A phenylalanine on one strand of the bacterial UPF0235 protein azo3464 marks the site examined here, which also takes in a polar loop and a largely hydrophobic helical surface. The binder is a nanobody, numbered sequentially along its chain rather than by an antibody scheme.

Target: MADWVREAADGSLTLTLHIQPGARQTGFAGLHGEAMKIRLAAPPVDGKANAALCAFLADFCEVPKSAVTLVSGETSRAKRVRVETKTPGLAGRLRALG

Starting binder: EVQLQASGGGLVQAGGSLRLSCAASGRIFSFFTMAWFRQAPGKEREFVTAINRYGDGTSYTDSVKGRFTISRDNAKNTVYLEMNSLKPEDTAVYYCATLLGIGPVGDLREDDFLYWGQGTQVTVSS

Folding the sequences together gives this model.
């Protein structure tokens, strides 16, 4: 069964996201198909939106920004992001949002 | 799933005080903006107050400034609304809410919030 949080054996996570830039507030906005929708209070300019996305996820996951990497979708609303983490239970906390 | 539980409402005389609580599931509470809204009979739900993730940024609607205080205890995953000098016009169902996000607490609207607790009734008698 596919879900928006995929765990690798090393504990890293790959998140499948649908991004809405230009929003009033940054936050998780529930499932959108197979992806988690994230609203971003950032302009719909790829560099700014991508930076805001990675900063938000690093903050939520309690990892450095360098641990959050955009894997695909640099110019697309459909994005995949990798989070390098050793935090136990993080995948479950993320899944609880949807 | 995100769950919020509001409690602490009741009947109180004008000039009295109440403390409302909003408990959230898990650790996700400490990363989000939290707010209180209220709905009086026959009226639309209105913003009352909000607090940022750190507890150092707050906002209040004008009619409650100086009387209501929002605070949070992240160790207990709980937000509080201390209501003093209550007036009959404060009578409403009070709701806590979160937007599952981070940001400034000014200029927040009802439709910015995606998750809502059950309401708790506050009744202020004259």
């Amino acid at each position: 069964m596919a879900d928006w949080v995929r765990e690798a054996a090393d504990g890293s996570l790959t998140l499948t996201l649908h991004i809405q830039p230009g929003a009033r507030q940054t936050g998780f906005a529930g499932l959108h198909g197979e992806a988690m929708k994230i609203r971003l209070a950032a302009p719909p300019v790829d560099g700014k939106a991508n930076a805001a996305l990675c900063a938000f996820l690093a903050d939520f996951c309690e990892v450095p920004k360098s641990a959050v990497t955009l894997v695909s979708g640099e110019t697309s609303r459909a994005k995949r992001v990798r989070v390098e983490t050793k935090t136990p239970g993080l995948a479950g906390r993320l899944r609880a949002l949807g | 799933e995100v769950q919020l539980q509001a409690s602490g409402g009741g009947l109180v005389q004008a000039g009295g005080s109440l403390r409302l609580s909003c408990a959230a599931s898990g650790r996700i509470f400490s990363f989000f903006t939290m707010a209180w809204f209220r709905q009086a009979p026959g009226k639309e739900r209105e913003f009352v107050t909000a607090i940022n993730r750190y507890g150092d940024g707050t906002s209040y609607t004008d009619s409650v400034k100086g009387r209501f205080t929002i605070s949070r205890d992240n160790a207990k995953n709980t937000v509080y609304l201390e209501m003093n000098s209550l007036k009959p016009e404060d009578t409403a169902v009070y709701y806590c809410a979160t937007l599952l996000g981070i940001g400034p607490v000014g200029d927040l609207r009802e439709d910015d919030f995606l998750y809502w607790g059950q309401g708790t009734q506050v009744t202020v008698s004259s």

All structures and outcomes described here are predicted by a model, and none is measured. Each trial makes one change to the parent sequence, the best design up to that point.

## Trial 1: G101V

The binder's Gly101, in CDR3, grazes target Thr26, Gly27 and Phe56. Compared with the parent sequence, G101V shows a large loss of predicted affinity. No reliable bound structure emerges, perhaps because a side chain cannot fit so close to the target.

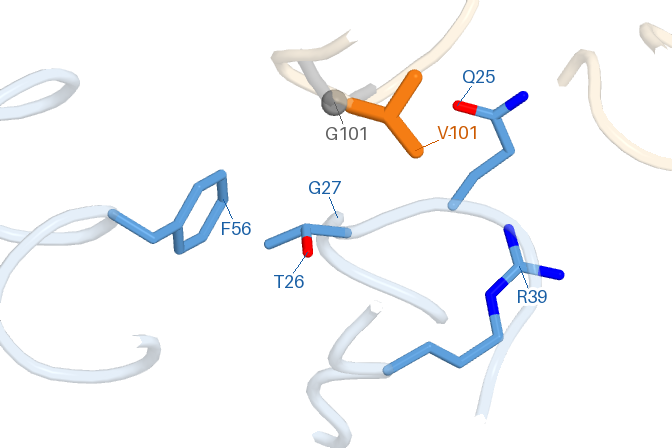
G101V near target Thr26, Gly27 and Phe56, with the old side chain gray, the new one orange and target residues blue. Each close-up shows one of several predicted models, with close polar atoms joined by dashes; a bond that most other predictions lack is treated as absent in the text.

## Trial 2: L114F

Leu114, in CDR3, rests against target Ala29 and Arg39. The model indicates that L114F leaves the interface about as strong. Phenylalanine meets the same residues, so its extra bulk apparently adds little, and leucine stays.

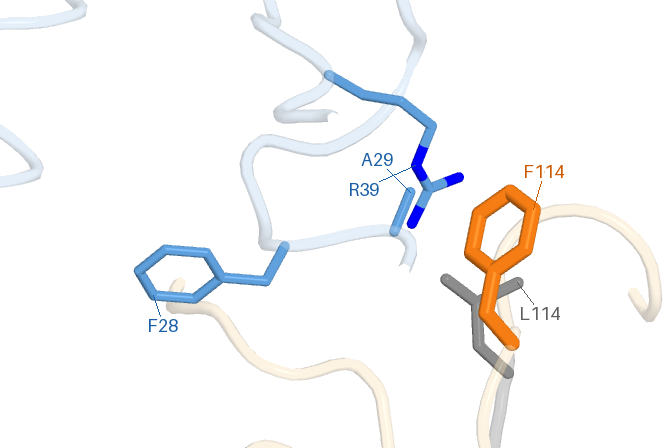
L114F beside target Ala29 and Arg39.

## Trial 3: G101H

Histidine replaces the glycine lying near target Thr26, Gly27 and Phe56. Against the parent sequence, G101H likely loses heavily on binding. The model cannot place the binder with confidence, suggesting that a polar ring fits no better than valine.

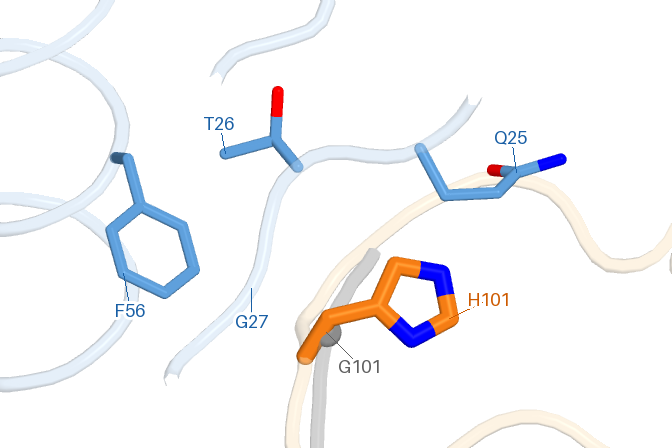
G101H near target Thr26, Gly27 and Phe56.

## Trial 4: R53S

Arg53, in CDR2, forms a salt bridge with target Asp59. The predicted effect of R53S is unfavorable for binding. Serine, short and uncharged, holds no lasting contact, and new packing between binder Phe29 and target Arg93 apparently cannot replace the charge pair.

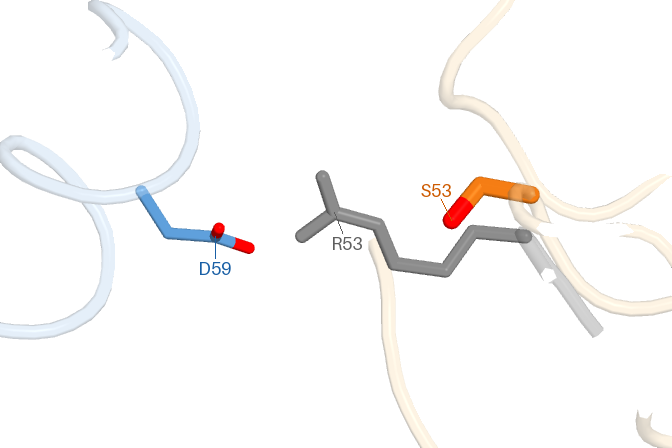
R53S opposite target Asp59.

## Trial 5: Y115Q

Tyr115, at the end of CDR3, hydrogen-bonds to the backbone of target Leu97. For Y115Q the computed verdict is a gain, and the variant becomes the parent sequence.

Glutamine makes no persistent contact. However, binder Phe32 now reaches target Leu97 and the binder's Leu99 backbone bonds to target Arg39, while binder Leu100 loses its packing against target Phe28. Removing the ring may let the loops settle differently.

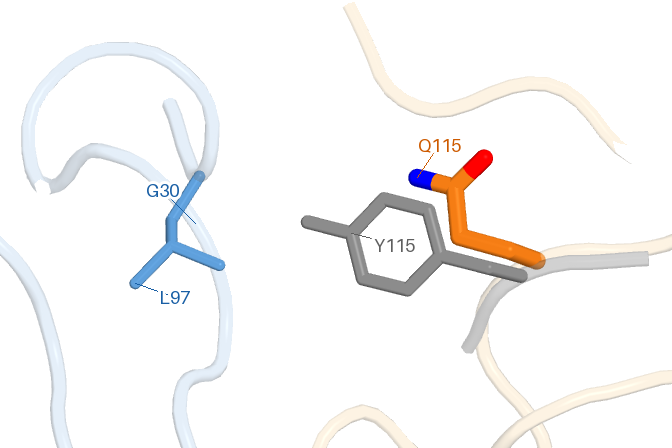
Y115Q near target Gly30 and Leu97.

## Trial 6: F32L

Phe32, in CDR1, lies against target Phe28, Phe60 and Leu97. With F32L, the binder is expected to bind less tightly. Leucine keeps none of these contacts steadily, and neighboring binder Phe31 shifts from target Phe56 and Asp59 toward Arg93. The aromatic ring probably fills this hydrophobic patch better.

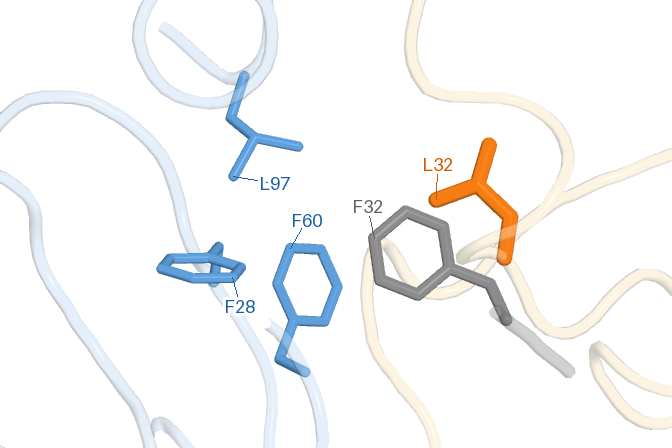
F32L facing target Phe28, Phe60 and Leu97.

## Trial 7: I102V

Ile102, in CDR3, touches target Phe56 and shares a backbone hydrogen bond with target Thr26. Relative to the parent sequence, I102V shows essentially no change in predicted affinity. Valine preserves both interactions, so the missing methyl group seems dispensable. Isoleucine is retained.

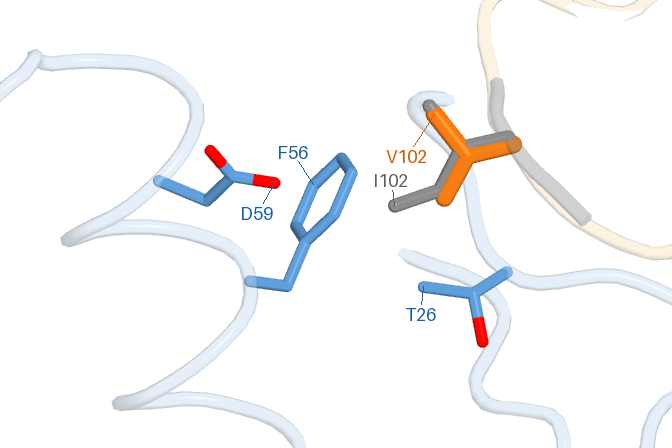
I102V beside target Thr26 and Phe56.

## Trial 8: F31V

Phe31, in CDR1, spans Phe56, Asp59 and Phe60 on a target helix. According to the model, F31V weakens the interface. Valine reaches only Phe60, and binder Ile102 loses its backbone bond to target Thr26. Binder Arg53 gains a salt bridge with target Glu62, which apparently does not offset the smaller hydrophobic contact.

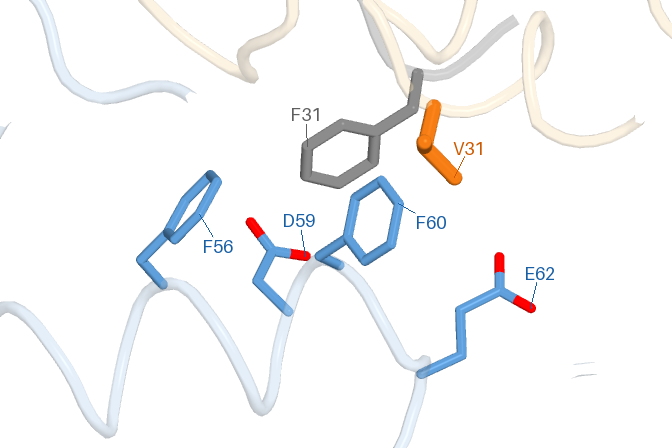
F31V against target Phe56, Asp59 and Phe60.

## Trial 9: G101A

Gly101 now brushes target Thr26 and Gly27. G101A likely falls far behind the parent sequence on binding. Again no dependable complex is found. With even a methyl group poorly tolerated, the position probably needs glycine's small size or its unusual backbone freedom.

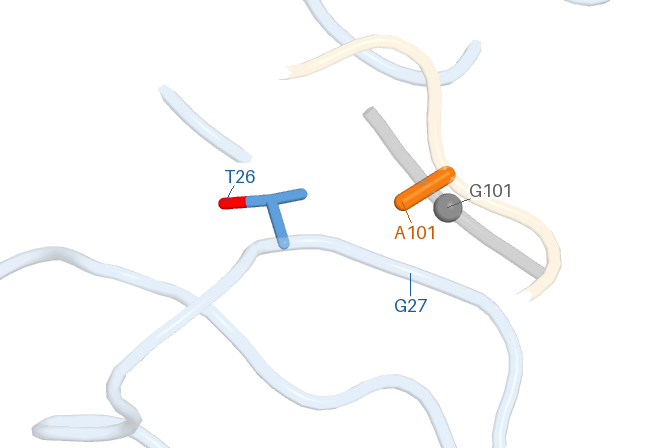
G101A near target Thr26 and Gly27.

## Trial 10: G103S

Gly103, in CDR3, makes only glancing contact with target Gln25. The modelled effect of G103S on binding is unfavorable. Serine both hydrogen-bonds to Gln25 and packs against it, so the contacts do not explain the loss. The loop may need a conformation that glycine adopts more easily.

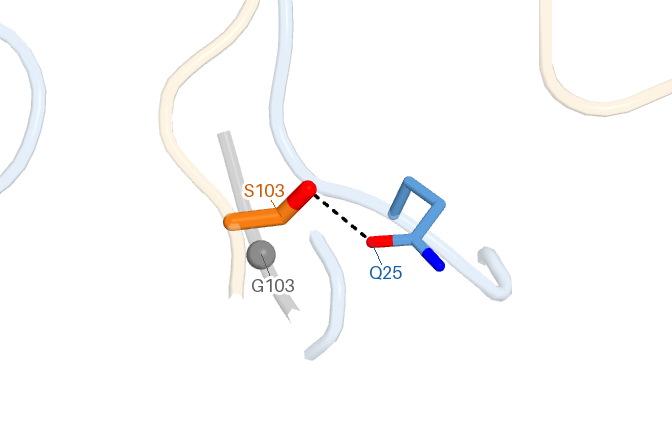
G103S beside target Gln25.

## Trial 11: L108Y

Leu108, in CDR3, leans on target Gln25. The prediction for L108Y is a loss in binding. Tyrosine touches the same residue and gains no partner, leaving the cause unclear, though its ring may be too bulky here.

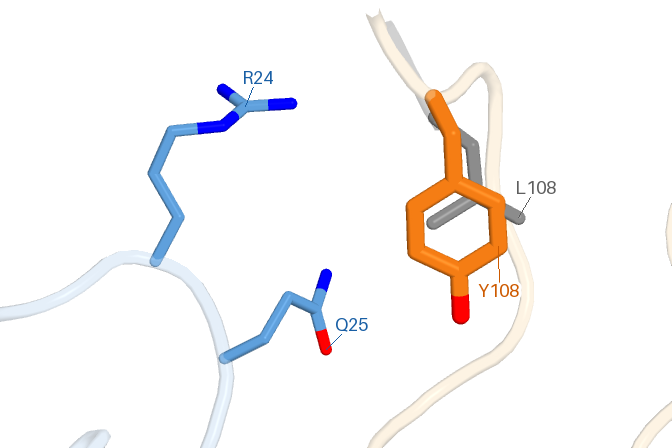
L108Y near target Arg24 and Gln25.

## Trial 12: L114K

In the current parent sequence, Leu114 contacts target Ala29. With L114K, the binder is expected to bind more tightly, and the change is carried forward alongside Y115Q.

Lysine keeps the Ala29 contact, plausibly through its hydrocarbon stem, as leucine and phenylalanine do with theirs. Yet it brings positive charge near target Arg39, and binder Asp107 loses its salt bridge with target Arg24. The contacts do not account for the gain.

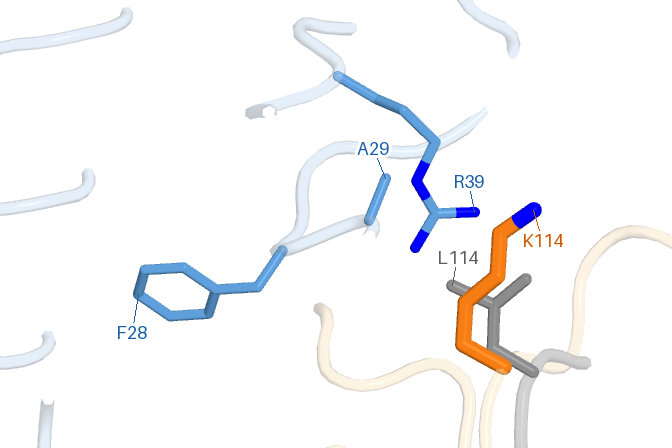
L114K beside target Ala29 and Arg39.

## Trial 13: G103P

Proline replaces the glycine that skims target Gln25. In comparison with the parent sequence, G103P shows a steep drop in predicted affinity. No convincing binding mode remains. Proline restricts the backbone far more than serine does, which fits a need for flexibility here.

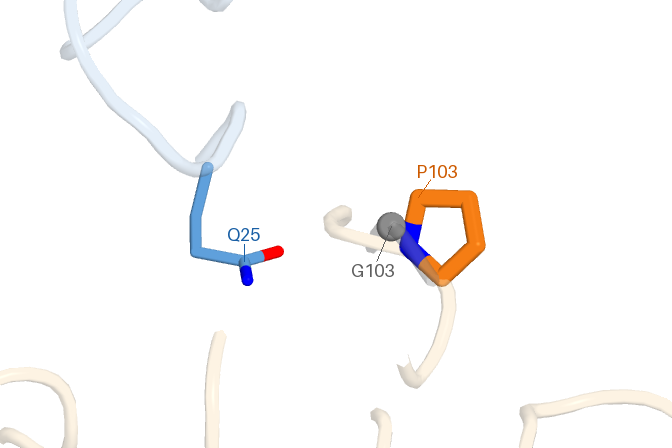
G103P laid onto the earlier design's pose, near target Gln25.

## Trial 14: I102L

Ile102 still pairs with the backbone of target Thr26 and rests on target Phe56. The model finds that I102L greatly weakens the interface. Leucine keeps both interactions, and others appear elsewhere, so lost contacts are not the explanation. Isoleucine and valine both branch at the beta carbon, a shape that may hold this stretch in a suitable extended conformation.

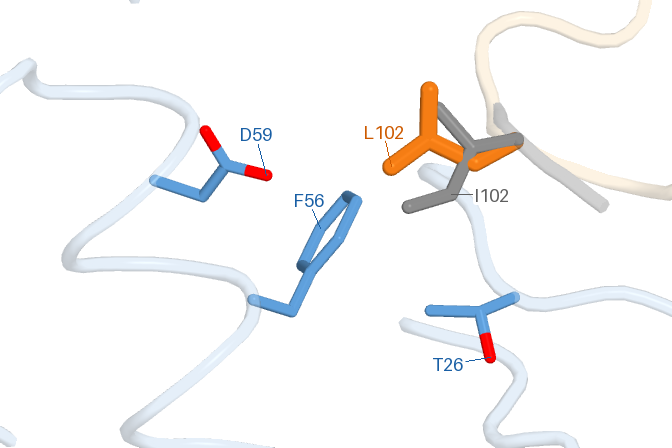
I102L beside target Thr26 and Phe56.

## Trial 15: L99T

Leu99, in CDR3, packs against target Gln25. Against the parent sequence, L99T likely wins on binding, and it joins the changes carried forward.

Threonine keeps the packing, adds a hydrogen bond to Gln25, and bonds through its backbone to target Arg39. Binder Thr33 and the backbone of binder Gly103 also gain hydrogen bonds to Gln25. A small hydroxyl-bearing residue probably lets this amide settle among polar partners.

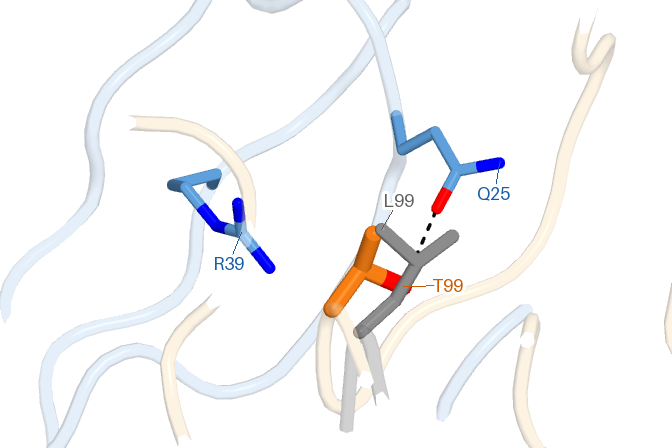
L99T with target Gln25 and Arg39.

## Trial 16: F32N

Asparagine replaces the binder ring that contacts target Phe28, Phe60 and Leu97. The predicted effect of F32N is strongly unfavorable for binding. The model yields no trustworthy complex. Leucine at least remains hydrophobic, whereas a small amide likely offers this patch neither bulk nor matching chemistry.

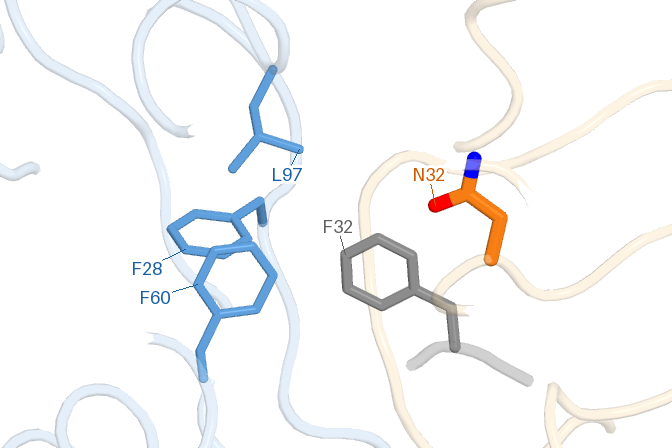
F32N facing target Phe28, Phe60 and Leu97.

## Trial 17: F31Q

Binder Phe31 covers target Phe56, Asp59 and Phe60. For F31Q the computed verdict is a large loss. Glutamine gives up that packing for a hydrogen bond to target Glu62. Together with the milder loss for valine, this suggests that hydrophobic coverage is what matters.

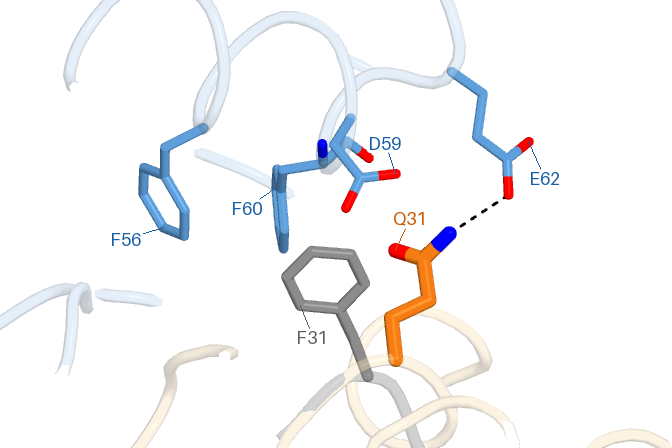
F31Q near target Phe56, Phe60 and Glu62.

## Trial 18: I28N

The binder's Ile28, in CDR1, sits against target Arg93 and Leu97. With I28N, the binder is expected to bind much less tightly. Asparagine touches target Phe60 and Arg93 and bonds to the latter's backbone, but leaves Leu97. Binder Phe32 also loses target Phe28, and binder Thr33 loses Gln25. A polar residue here may unsettle CDR1 more widely.

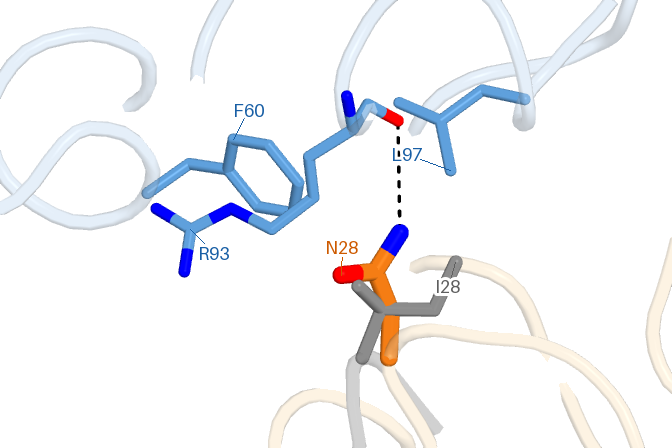
I28N among target Phe60, Arg93 and Leu97.

## What the target favors

The best design carries L99T/L114K/Y115Q and is predicted, with a confidently modelled interface, to bind far better than the starting binder.

Final binder: EVQLQASGGGLVQAGGSLRLSCAASGRIFSFFTMAWFRQAPGKEREFVTAINRYGDGTSYTDSVKGRFTISRDNAKNTVYLEMNSLKPEDTAVYYCATTLGIGPVGDLREDDFKQWGQGTQVTVSS

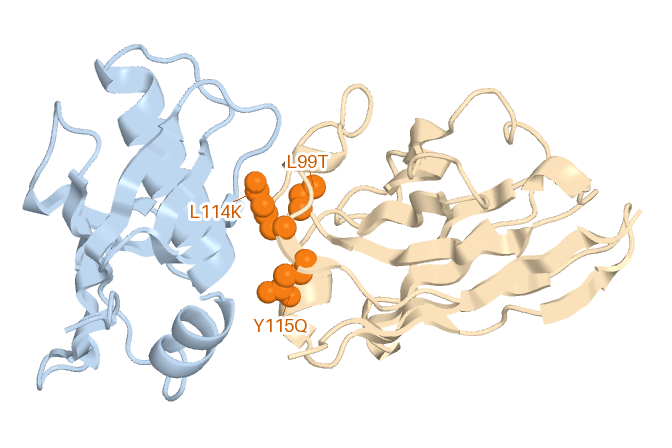
The final complex, with the target pale blue, the binder pale orange and the side chains that differ from the start as orange spheres.

The predictions favor hydrophobic CDR1 residues over target Phe28, Phe56, Phe60 and Leu97: isoleucine at binder position 28 and aromatic rings at 31 and 32. Binder Arg53 supplies a useful salt bridge to target Asp59.

In CDR3, the backbones of binder residues 100 and 102 pair with target Phe28 and Thr26. The model prefers glycine at 101 and 103, with isoleucine or valine between them. Target Gln25 is best served by threonine at binder position 99, with leucine preferred to tyrosine at 108. Binder Asp111 and Asp112 pair with target Arg24, though neither is tested. Lysine at 114 and glutamine at 115 are favored for less certain reasons.

The predictions argue against smaller or polar replacements for the CDR1 hydrophobic residues, serine at 53, leucine at 102, and side chains on either CDR3 glycine, even one that adds a hydrogen bond.